User: The target is a DUF6314 family protein from Frankiaceae.

Target sequence: MTQPSEQAPSDGYAAAAFVRLEGTWVLHRTISGIGTMEGEAVFGKLPSGVLRYREEGNLHLHSGYSGPAFREYYYLLEGNFIRVTFADVPPGERTFVNLRPERGDGDTFAAGGVHHCGPDVHSATYHFADESLAIMVEVRGPETNYTVHSVLTRRSNPADCLSSARHREMRGRAA

Starting minibinder: MSPLERLLNLVKFIVRHSLPNEPHLKKVDEIMKNIDSMSDEELEKHAEELEKIKEEYYKKYGR

Backbone model:
């Protein structure tokens, strides 16, 4: 009836979601009313077991301005939580959100968290699937109302990578 | 450093740190929309505005 060995302790879902993060992902992001970003995201395991998240890509604004953008976070497995912290300080010191993943349909997990940044409230939702990670952040404040939707998909084919070391077409864009 | 170079470096900083500064991306977008028509005085004014944003970022996230 009940499988006693499959009853996860309170931290089983977080660990299951966490272990699936490591690796390289193709990133696509939409920032409503502002622009888009496309690039690559990497969760790299540090000796401590912390995952260092680094995304790199190009942000494209509605004005036509385009430029490189980089973000780093640390992901820490803490019992039944995944703590996401800002990377401008050591891991664990400045929290963005605490996630408590719960089992979704099939072999998926979902979690939400809230971050207060001055007058602004960031409401984040994470969906962990085997081949994708979706993150929706709604930002609300006195002068702020937008949504950030990020989709990460596993890189299973290096030829599909948005970042390319050999950009032969880029020589022709010199002013 | 010219006023244009200073402003563009600050735009690059804001874009680089997009997640914590996403509300400021709209300001950057408007600056870039009009930048070719700005006087040196206007460029310096916007650079001062973005410098304050950069300083605020470091106060919140750079410690």
């Amino acid at each position: 009836m009940t499988q006693p060995s499959e009853q996860a302790p309170s931290d089983g879902y977080a660990a299951a979601a966490f272990v699936r993060l490591e690796g390289t992902w193709v990133l696509h992001r939409t920032i409503s009313g502002i622009g888009t970003m496309e690039g690559e995201a990497v969760f790299g395991k540090l000796p401590s077991g912390v995952l260092r998240y680094r995304e790199e890509g190009n942000l494209h604004l509605h004005s036509g301005y385009s430029g490189p953008a980089f973000r780093e976070y640390y992901y820490l497995l803490e019992g039944n939580f995944i703590r996401v912290t800002f990377a401008d300080v050591p891991p664990g010191e400045r929290t963005f959100v605490n996630l408590r993943p719960e089992r979704g349909d099939g072999d998926t997990f979902a979690a939400g968290g809230v971050h207060h940044c001055g007058p602004d409230v960031h409401s984040a939702t994470y969906h962990f699937a085997d081949e994708s990670l979706a993150i929706m952040v709604e930002v609300r404040g006195p002068e702020t109302n937008y949504t950030v939707h990020s989709v990460l998909t596993r890189r299973s084919n290096p030829a599909d990578c948005l970042s390319s070391a050999r950009h032969r077409e880029m020589r022709g864009r010199a002013a | 450093m010219s006023p244009l170079e200073r402003l563009l470096n600050l735009v690059k900083f804001i874009v680089r740190h997009s997640l914590p500064n996403e509300p400021h991306l709209k300001k950057v977008d408007e600056i870039m929309k009009n930048i070719d028509s700005m006087s040196d005085e206007e460029l310096e004014k916007h650079a001062e505005e973005l410098e304050k944003i950069k300083e605020e970022y470091y106060k919140k996230y750079g410690r």

Model: All structures and binding outcomes here are computed, not measured.

User: What happens with R to D at position 16 and R to K at position 63 of the binder?

Model: The predicted effect is strongly negative, so the starting design stays. R16, in the first helix, packs against target F70 and shares a backbone hydrogen bond with it, while R63 has no stable contact. The candidate cannot be placed reliably on the target, leaving the cause unclear.

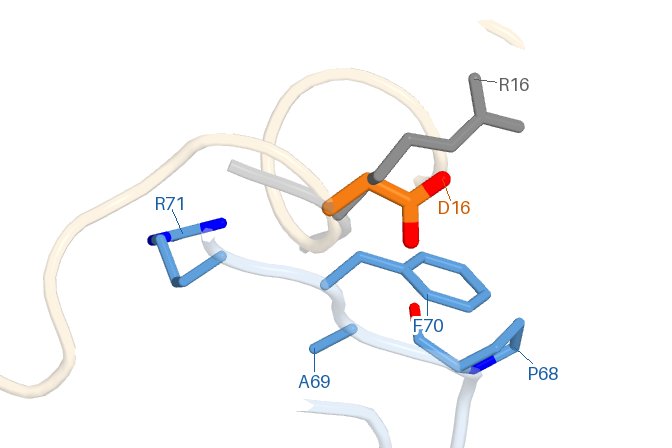
R to D at position 16, overlaid on the earlier pose near target F70, with the old side chain gray, the new orange and target residues blue. Dashes in these pictures mark polar contacts in a single prediction; only those that persist from model to model count as bonds in the text.

User: What about P to R at position 23, in the loop after that helix?

Model: This candidate outperforms the start by a wide margin in silico and becomes the running best. Proline rests against target T144 and Y146. Arginine keeps the T144 contact, forms a backbone hydrogen bond to Y146 and makes a salt bridge with target D120. Its reach and positive charge probably suit that acidic site.

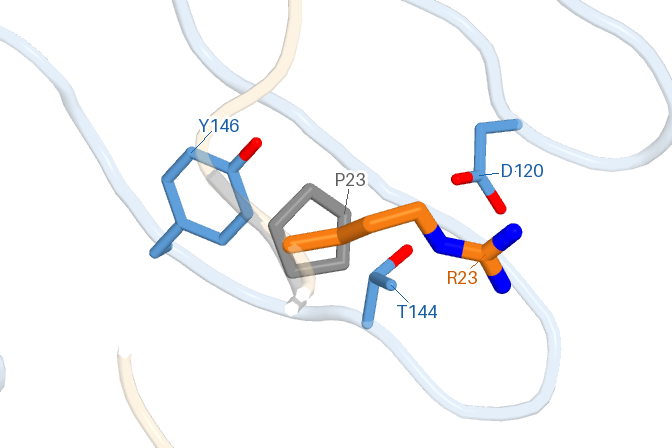
P to R at position 23, with target D120, T144 and Y146.

User: And S to Y at position 18?

Model: The predicted effect is neutral, and the mutation is not kept. Serine only grazes target L59, whereas tyrosine lies against target R71. Elsewhere, binder V28 gains a contact while R23 and L25 each lose one, which may cancel any benefit.

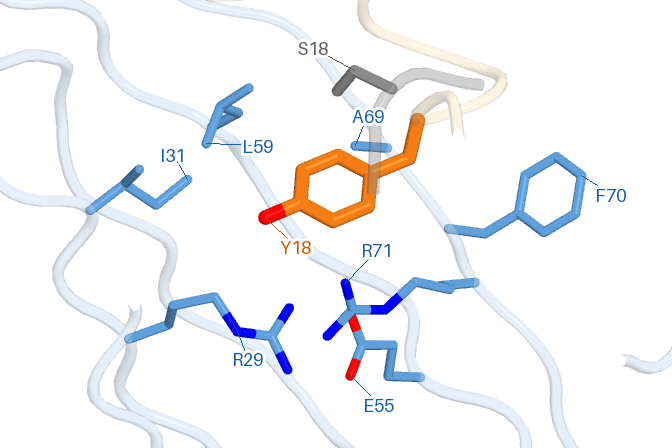
S to Y at position 18, with target L59 and R71.

User: Does M to V at position 32 matter?

Model: It makes little difference in silico, so methionine stays. Both side chains reach target Y65 from the second helix, and valine also touches target S63. A smaller hydrophobic residue seems sufficient here.

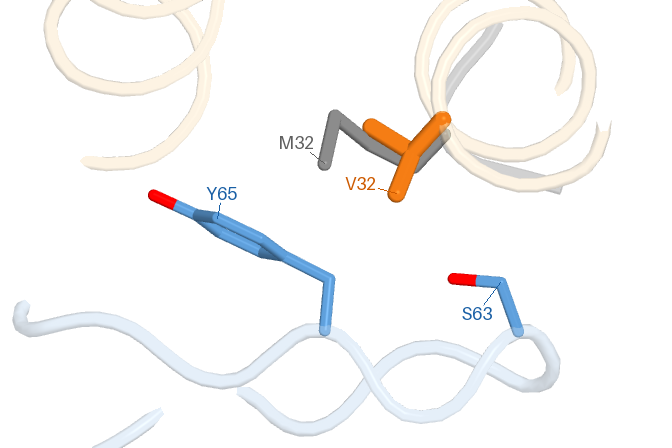
M to V at position 32, with target S63 and Y65.

User: How does R to Q at position 23 fare?

Model: It underperforms the running best in silico. Neutral glutamine loses the salt bridge to target D120 and the T144 contact, and merely brushes Y146. Being long and polar is apparently not enough, which supports a role for arginine's charge.

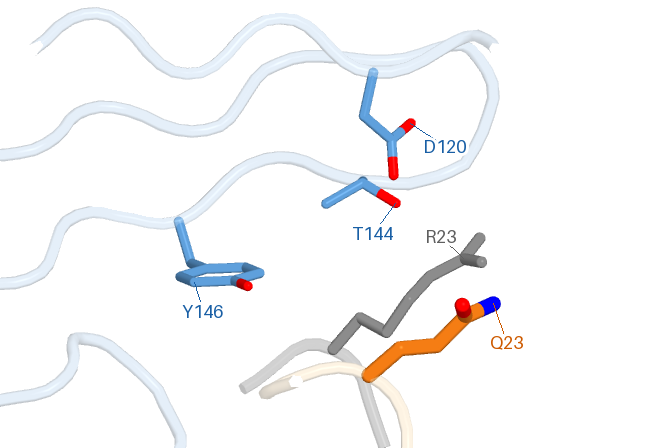
R to Q at position 23, with target D120, T144 and Y146.

User: What about R to Y at position 16 with K to L at position 60?

Model: The prediction is essentially unchanged, and neither is kept. Tyrosine retains the backbone bond to target F70, adds packing on P68 and removes a positive charge near target R54, with no net gain for the pair. Position 60, in the third helix, only skims the target either way.

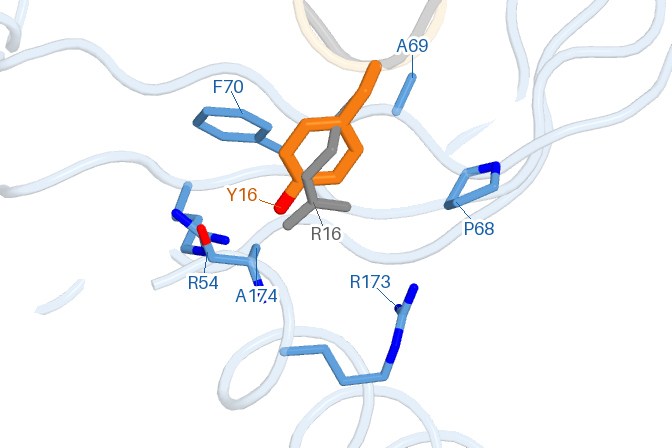
R to Y at position 16, with target R54, P68 and F70.

User: And L to V at position 25?

Model: The predicted effect is strongly negative. Both residues contact the hydrophobic target residues I34, L59 and L61 from the second helix, so the contacts alone do not explain it. Shorter, beta-branched valine may fill the space less well or suit the helix less.

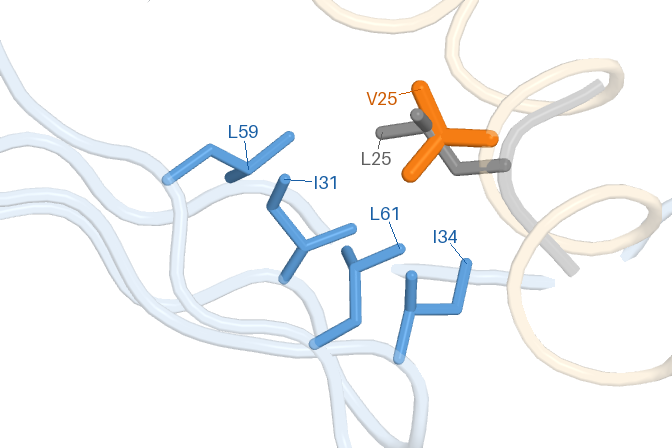
L to V at position 25, with target I34, L59 and L61.

User: What comes of R to D at position 16 with L to W at position 19?

Model: The pair underperforms in silico. Binder L19 nestles against target M37, A69, F70 and R71, with a backbone hydrogen bond to R71. Tryptophan gives all that up for target F86, perhaps because it is too bulky. D16 still touches target F70, and its share of the loss is unknown.

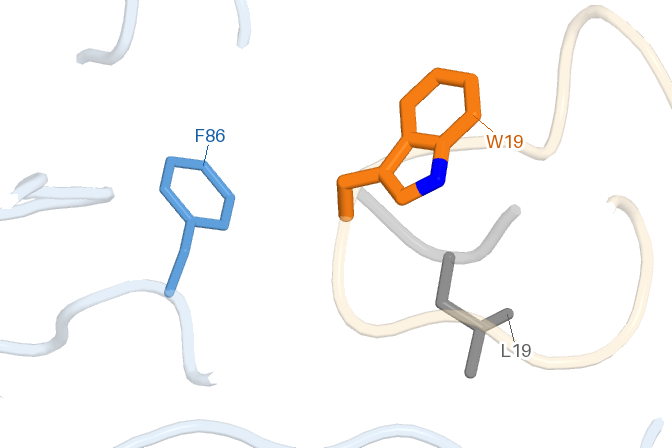
L to W at position 19 near target F86, with the old binder overlaid on the new pose.

User: How about V to W at position 11 and R to I at position 16?

Model: This candidate underperforms badly in silico. In the running best, V11 meets target Y65 and R16 pairs with target F70, but the candidate has no dependable pose. Tryptophan might crowd Y65, though neither mutation is isolated.

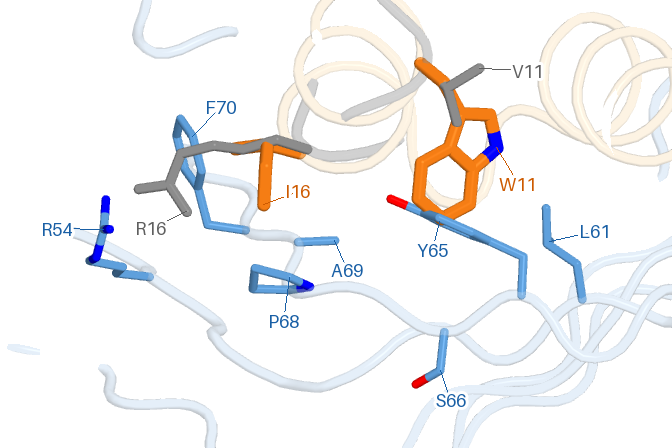
V to W at position 11 and R to I at position 16, overlaid on the earlier pose near target Y65 and F70.

User: And R to A at position 16 with Y to H at position 61?

Model: The predicted effect is negligible, so neither carries forward. Alanine loses the packing on target F70 but keeps the backbone bond, suggesting that arginine's side chain is dispensable. In the third helix, histidine trades tyrosine's contact with target R94 for a hydrogen bond to target D88.

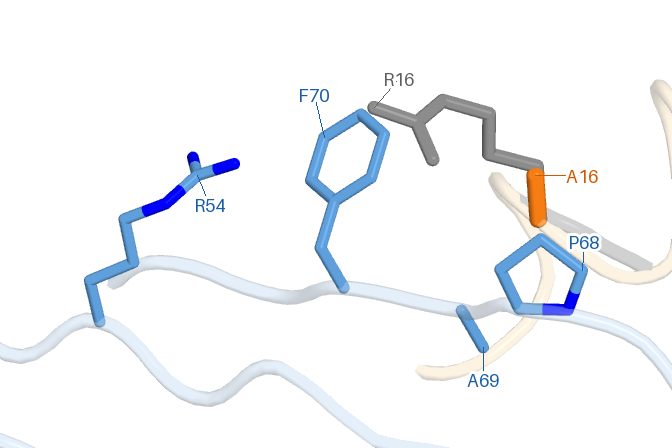
R to A at position 16, with target R54 and F70.

User: What if V to L at position 11 accompanies M to V at position 32?

Model: The predicted effect is negative. V32 again touches target S63 and Y65, while L11 loses valine's contact with Y65. Since the mutation at 32 is neutral alone, leucine is the likelier cause, its shape perhaps fitting that ring less well.

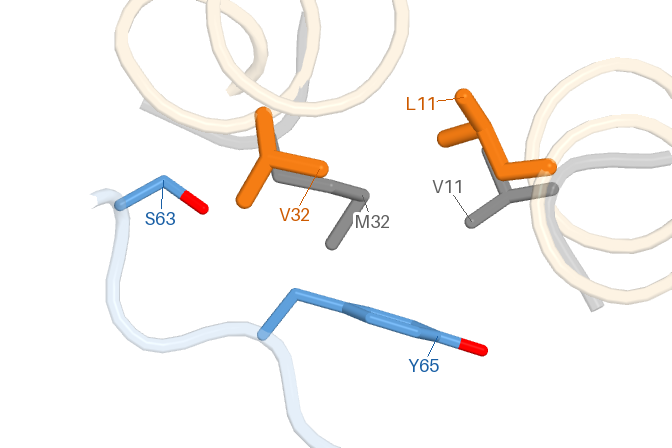
V to L at position 11 and M to V at position 32, with target S63 and Y65.

User: What does V to I at position 15 do?

Model: It underperforms in silico. From the first helix, valine packs against target L59 and Y65. Isoleucine keeps both and adds L61, yet binder R23 loses target T144. The extra carbon may nudge a snug interface out of position.

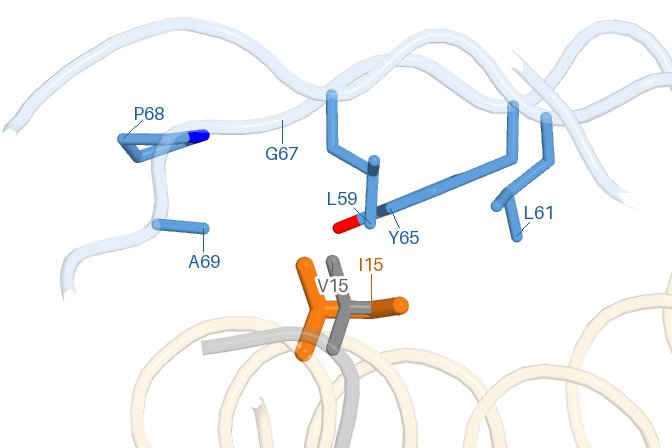
V to I at position 15, with target L59, L61 and Y65.

User: And V to S at position 15 with Y to W at position 61?

Model: Together their predicted effect is negative. Small, polar serine keeps target Y65 but loses L59, while tryptophan loses tyrosine's contact with target R94. Poorer hydrophobic packing at 15 is plausible, but either mutation could contribute.

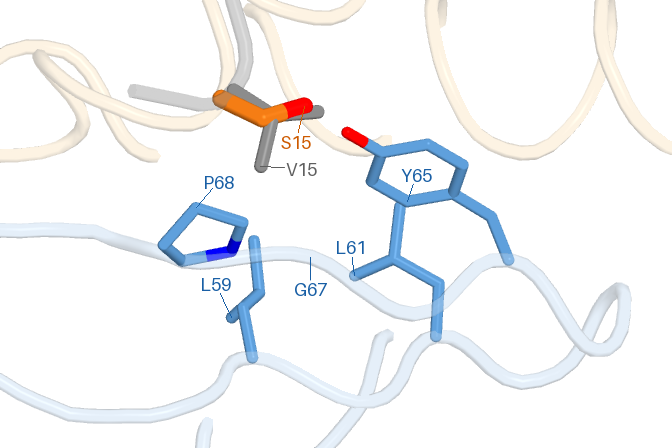
V to S at position 15, with target L59 and Y65.

User: What about E to L at position 22 and D to E at position 40?

Model: The predicted effect is strongly positive, and both enter the running best. In the loop, E22 lies against target I31 and Y146 and forms a salt bridge with target R71. Leucine gives up the bridge, keeps the packing and gains a backbone hydrogen bond to Y146. A nonpolar side chain probably suits those neighbors better. Position 40 has no stable target contact, so 22 is the likelier source, though it is not isolated.

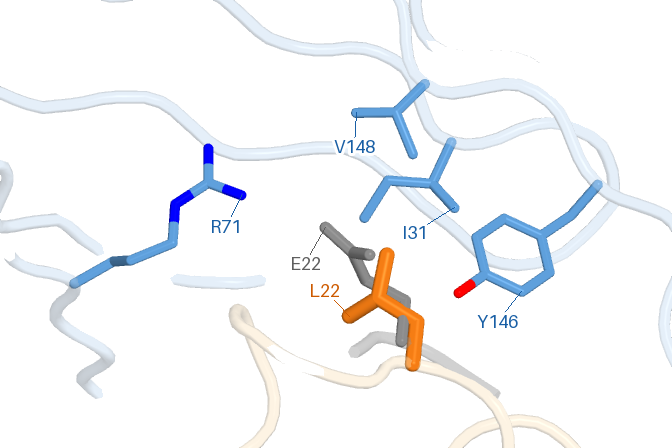
E to L at position 22, with target I31, R71 and Y146.

User: How does L to Y at position 25 compare?

Model: It underperforms the new running best by far in silico. Tyrosine keeps target I34 and adds L59, but binder L19 and L22 lose their backbone bonds to target R71 and Y146. The larger ring may displace the loop.

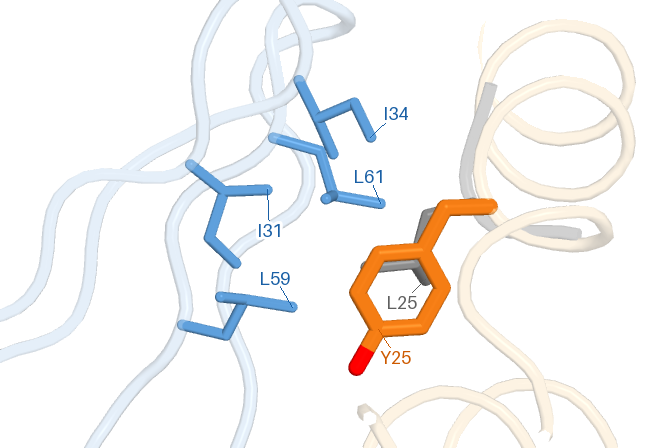
L to Y at position 25, with target I34 and L59.

User: And S to N at position 18 with P to A at position 20?

Model: These have a large negative predicted effect. Asparagine, like serine, hardly engages the target, and alanine loses proline's contact with target R71. Binder L22 also loses its backbone bond to target Y146. Proline's rigidity may hold the loop in shape, though the two mutations cannot be separated.

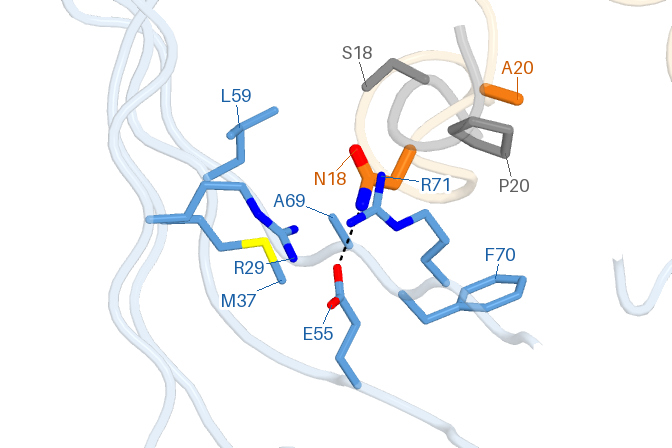
S to N at position 18 and P to A at position 20, with target L59, F70 and R71.

User: What about L to Y at position 22 with Y to K at position 61?

Model: The candidate underperforms in silico. Y22 keeps leucine's contacts, adds target V148 and hydrogen-bonds to target R29 and R71, while position 61 remains peripheral. The contacts offer no clear reason for the decline.

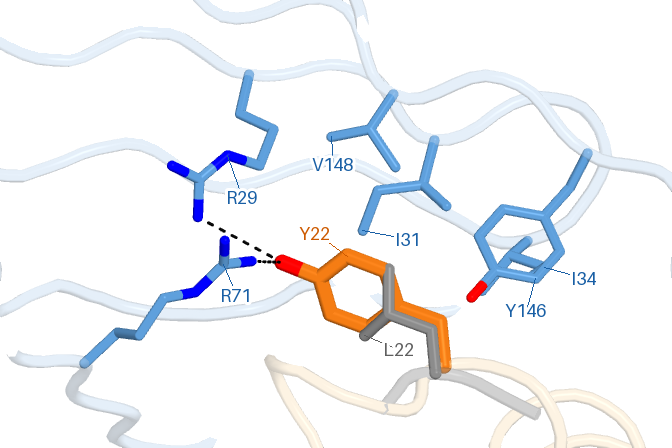
L to Y at position 22, with target R29, I31, R71 and Y146.

User: And V to A at position 15 with L to E at position 19?

Model: The predicted effect is sharply negative. Alanine loses target L59. Glutamate gains a salt bridge with target R71 but loses the backbone bond and leucine's packing on M37, A69 and F70. The charge pair seemingly cannot make up for the hydrophobic contact lost at both positions.

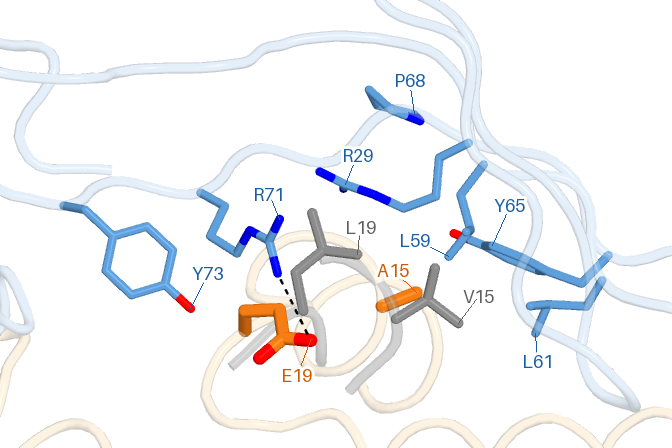
V to A at position 15 and L to E at position 19, with target L59, Y65 and R71.

User: What does L to Y at position 19 do?

Model: It underperforms heavily in silico. Tyrosine still touches target R71 but shifts toward Y73, F86 and A87, abandoning M37, A69, F70 and the backbone bond. Like tryptophan, it appears too large for leucine's site.

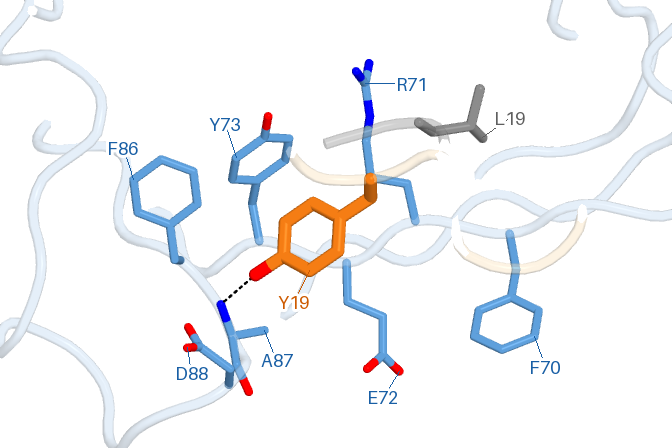
L to Y at position 19, with target F70, R71, Y73 and F86.

User: Which design is best overall, and what does this target want?

Model: The best combines P to R at position 23, E to L at position 22 and D to E at position 40. It far outperforms the start in silico, with a confidently modelled interface.

Final sequence: MSPLERLLNLVKFIVRHSLPNLRHLKKVDEIMKNIDSMSEEELEKHAEELEKIKEEYYKKYGR

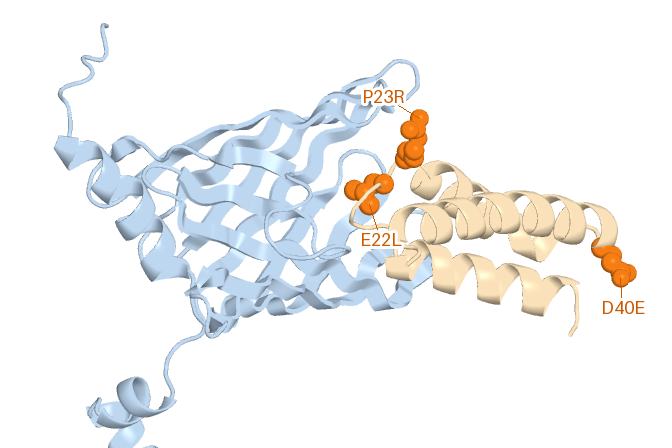
The final complex, with the target pale blue, the binder pale orange and the mutated side chains as orange spheres.

The predictions favor closely fitted hydrophobic residues: binder V11 and V15 against target Y65, with V15 also reaching L59; L19 against target M37, A69, F70 and R71; L22 against target I31 and Y146; and L25 against target I34. They also favor a positive arginine at 23, facing target D120.

Backbone hydrogen bonds link binder positions 16, 19 and 22 to target F70, R71 and Y146, and binder P20 may help shape that stretch. Binder D29 hydrogen-bonds to target H62 and S63, but is never varied. Position 32 accepts methionine or valine, and 16 appears to accept tyrosine or alanine.

The predictions argue against aromatic residues at 19 or 25, shortening L25, enlarging V11 or V15, and replacing R23 with glutamine. Candidates with smaller residues at 15 or glutamate at 19 also fare poorly, though only in paired mutations. Added contacts do not ensure better predicted binding, especially when the loop's backbone bonds are lost in exchange.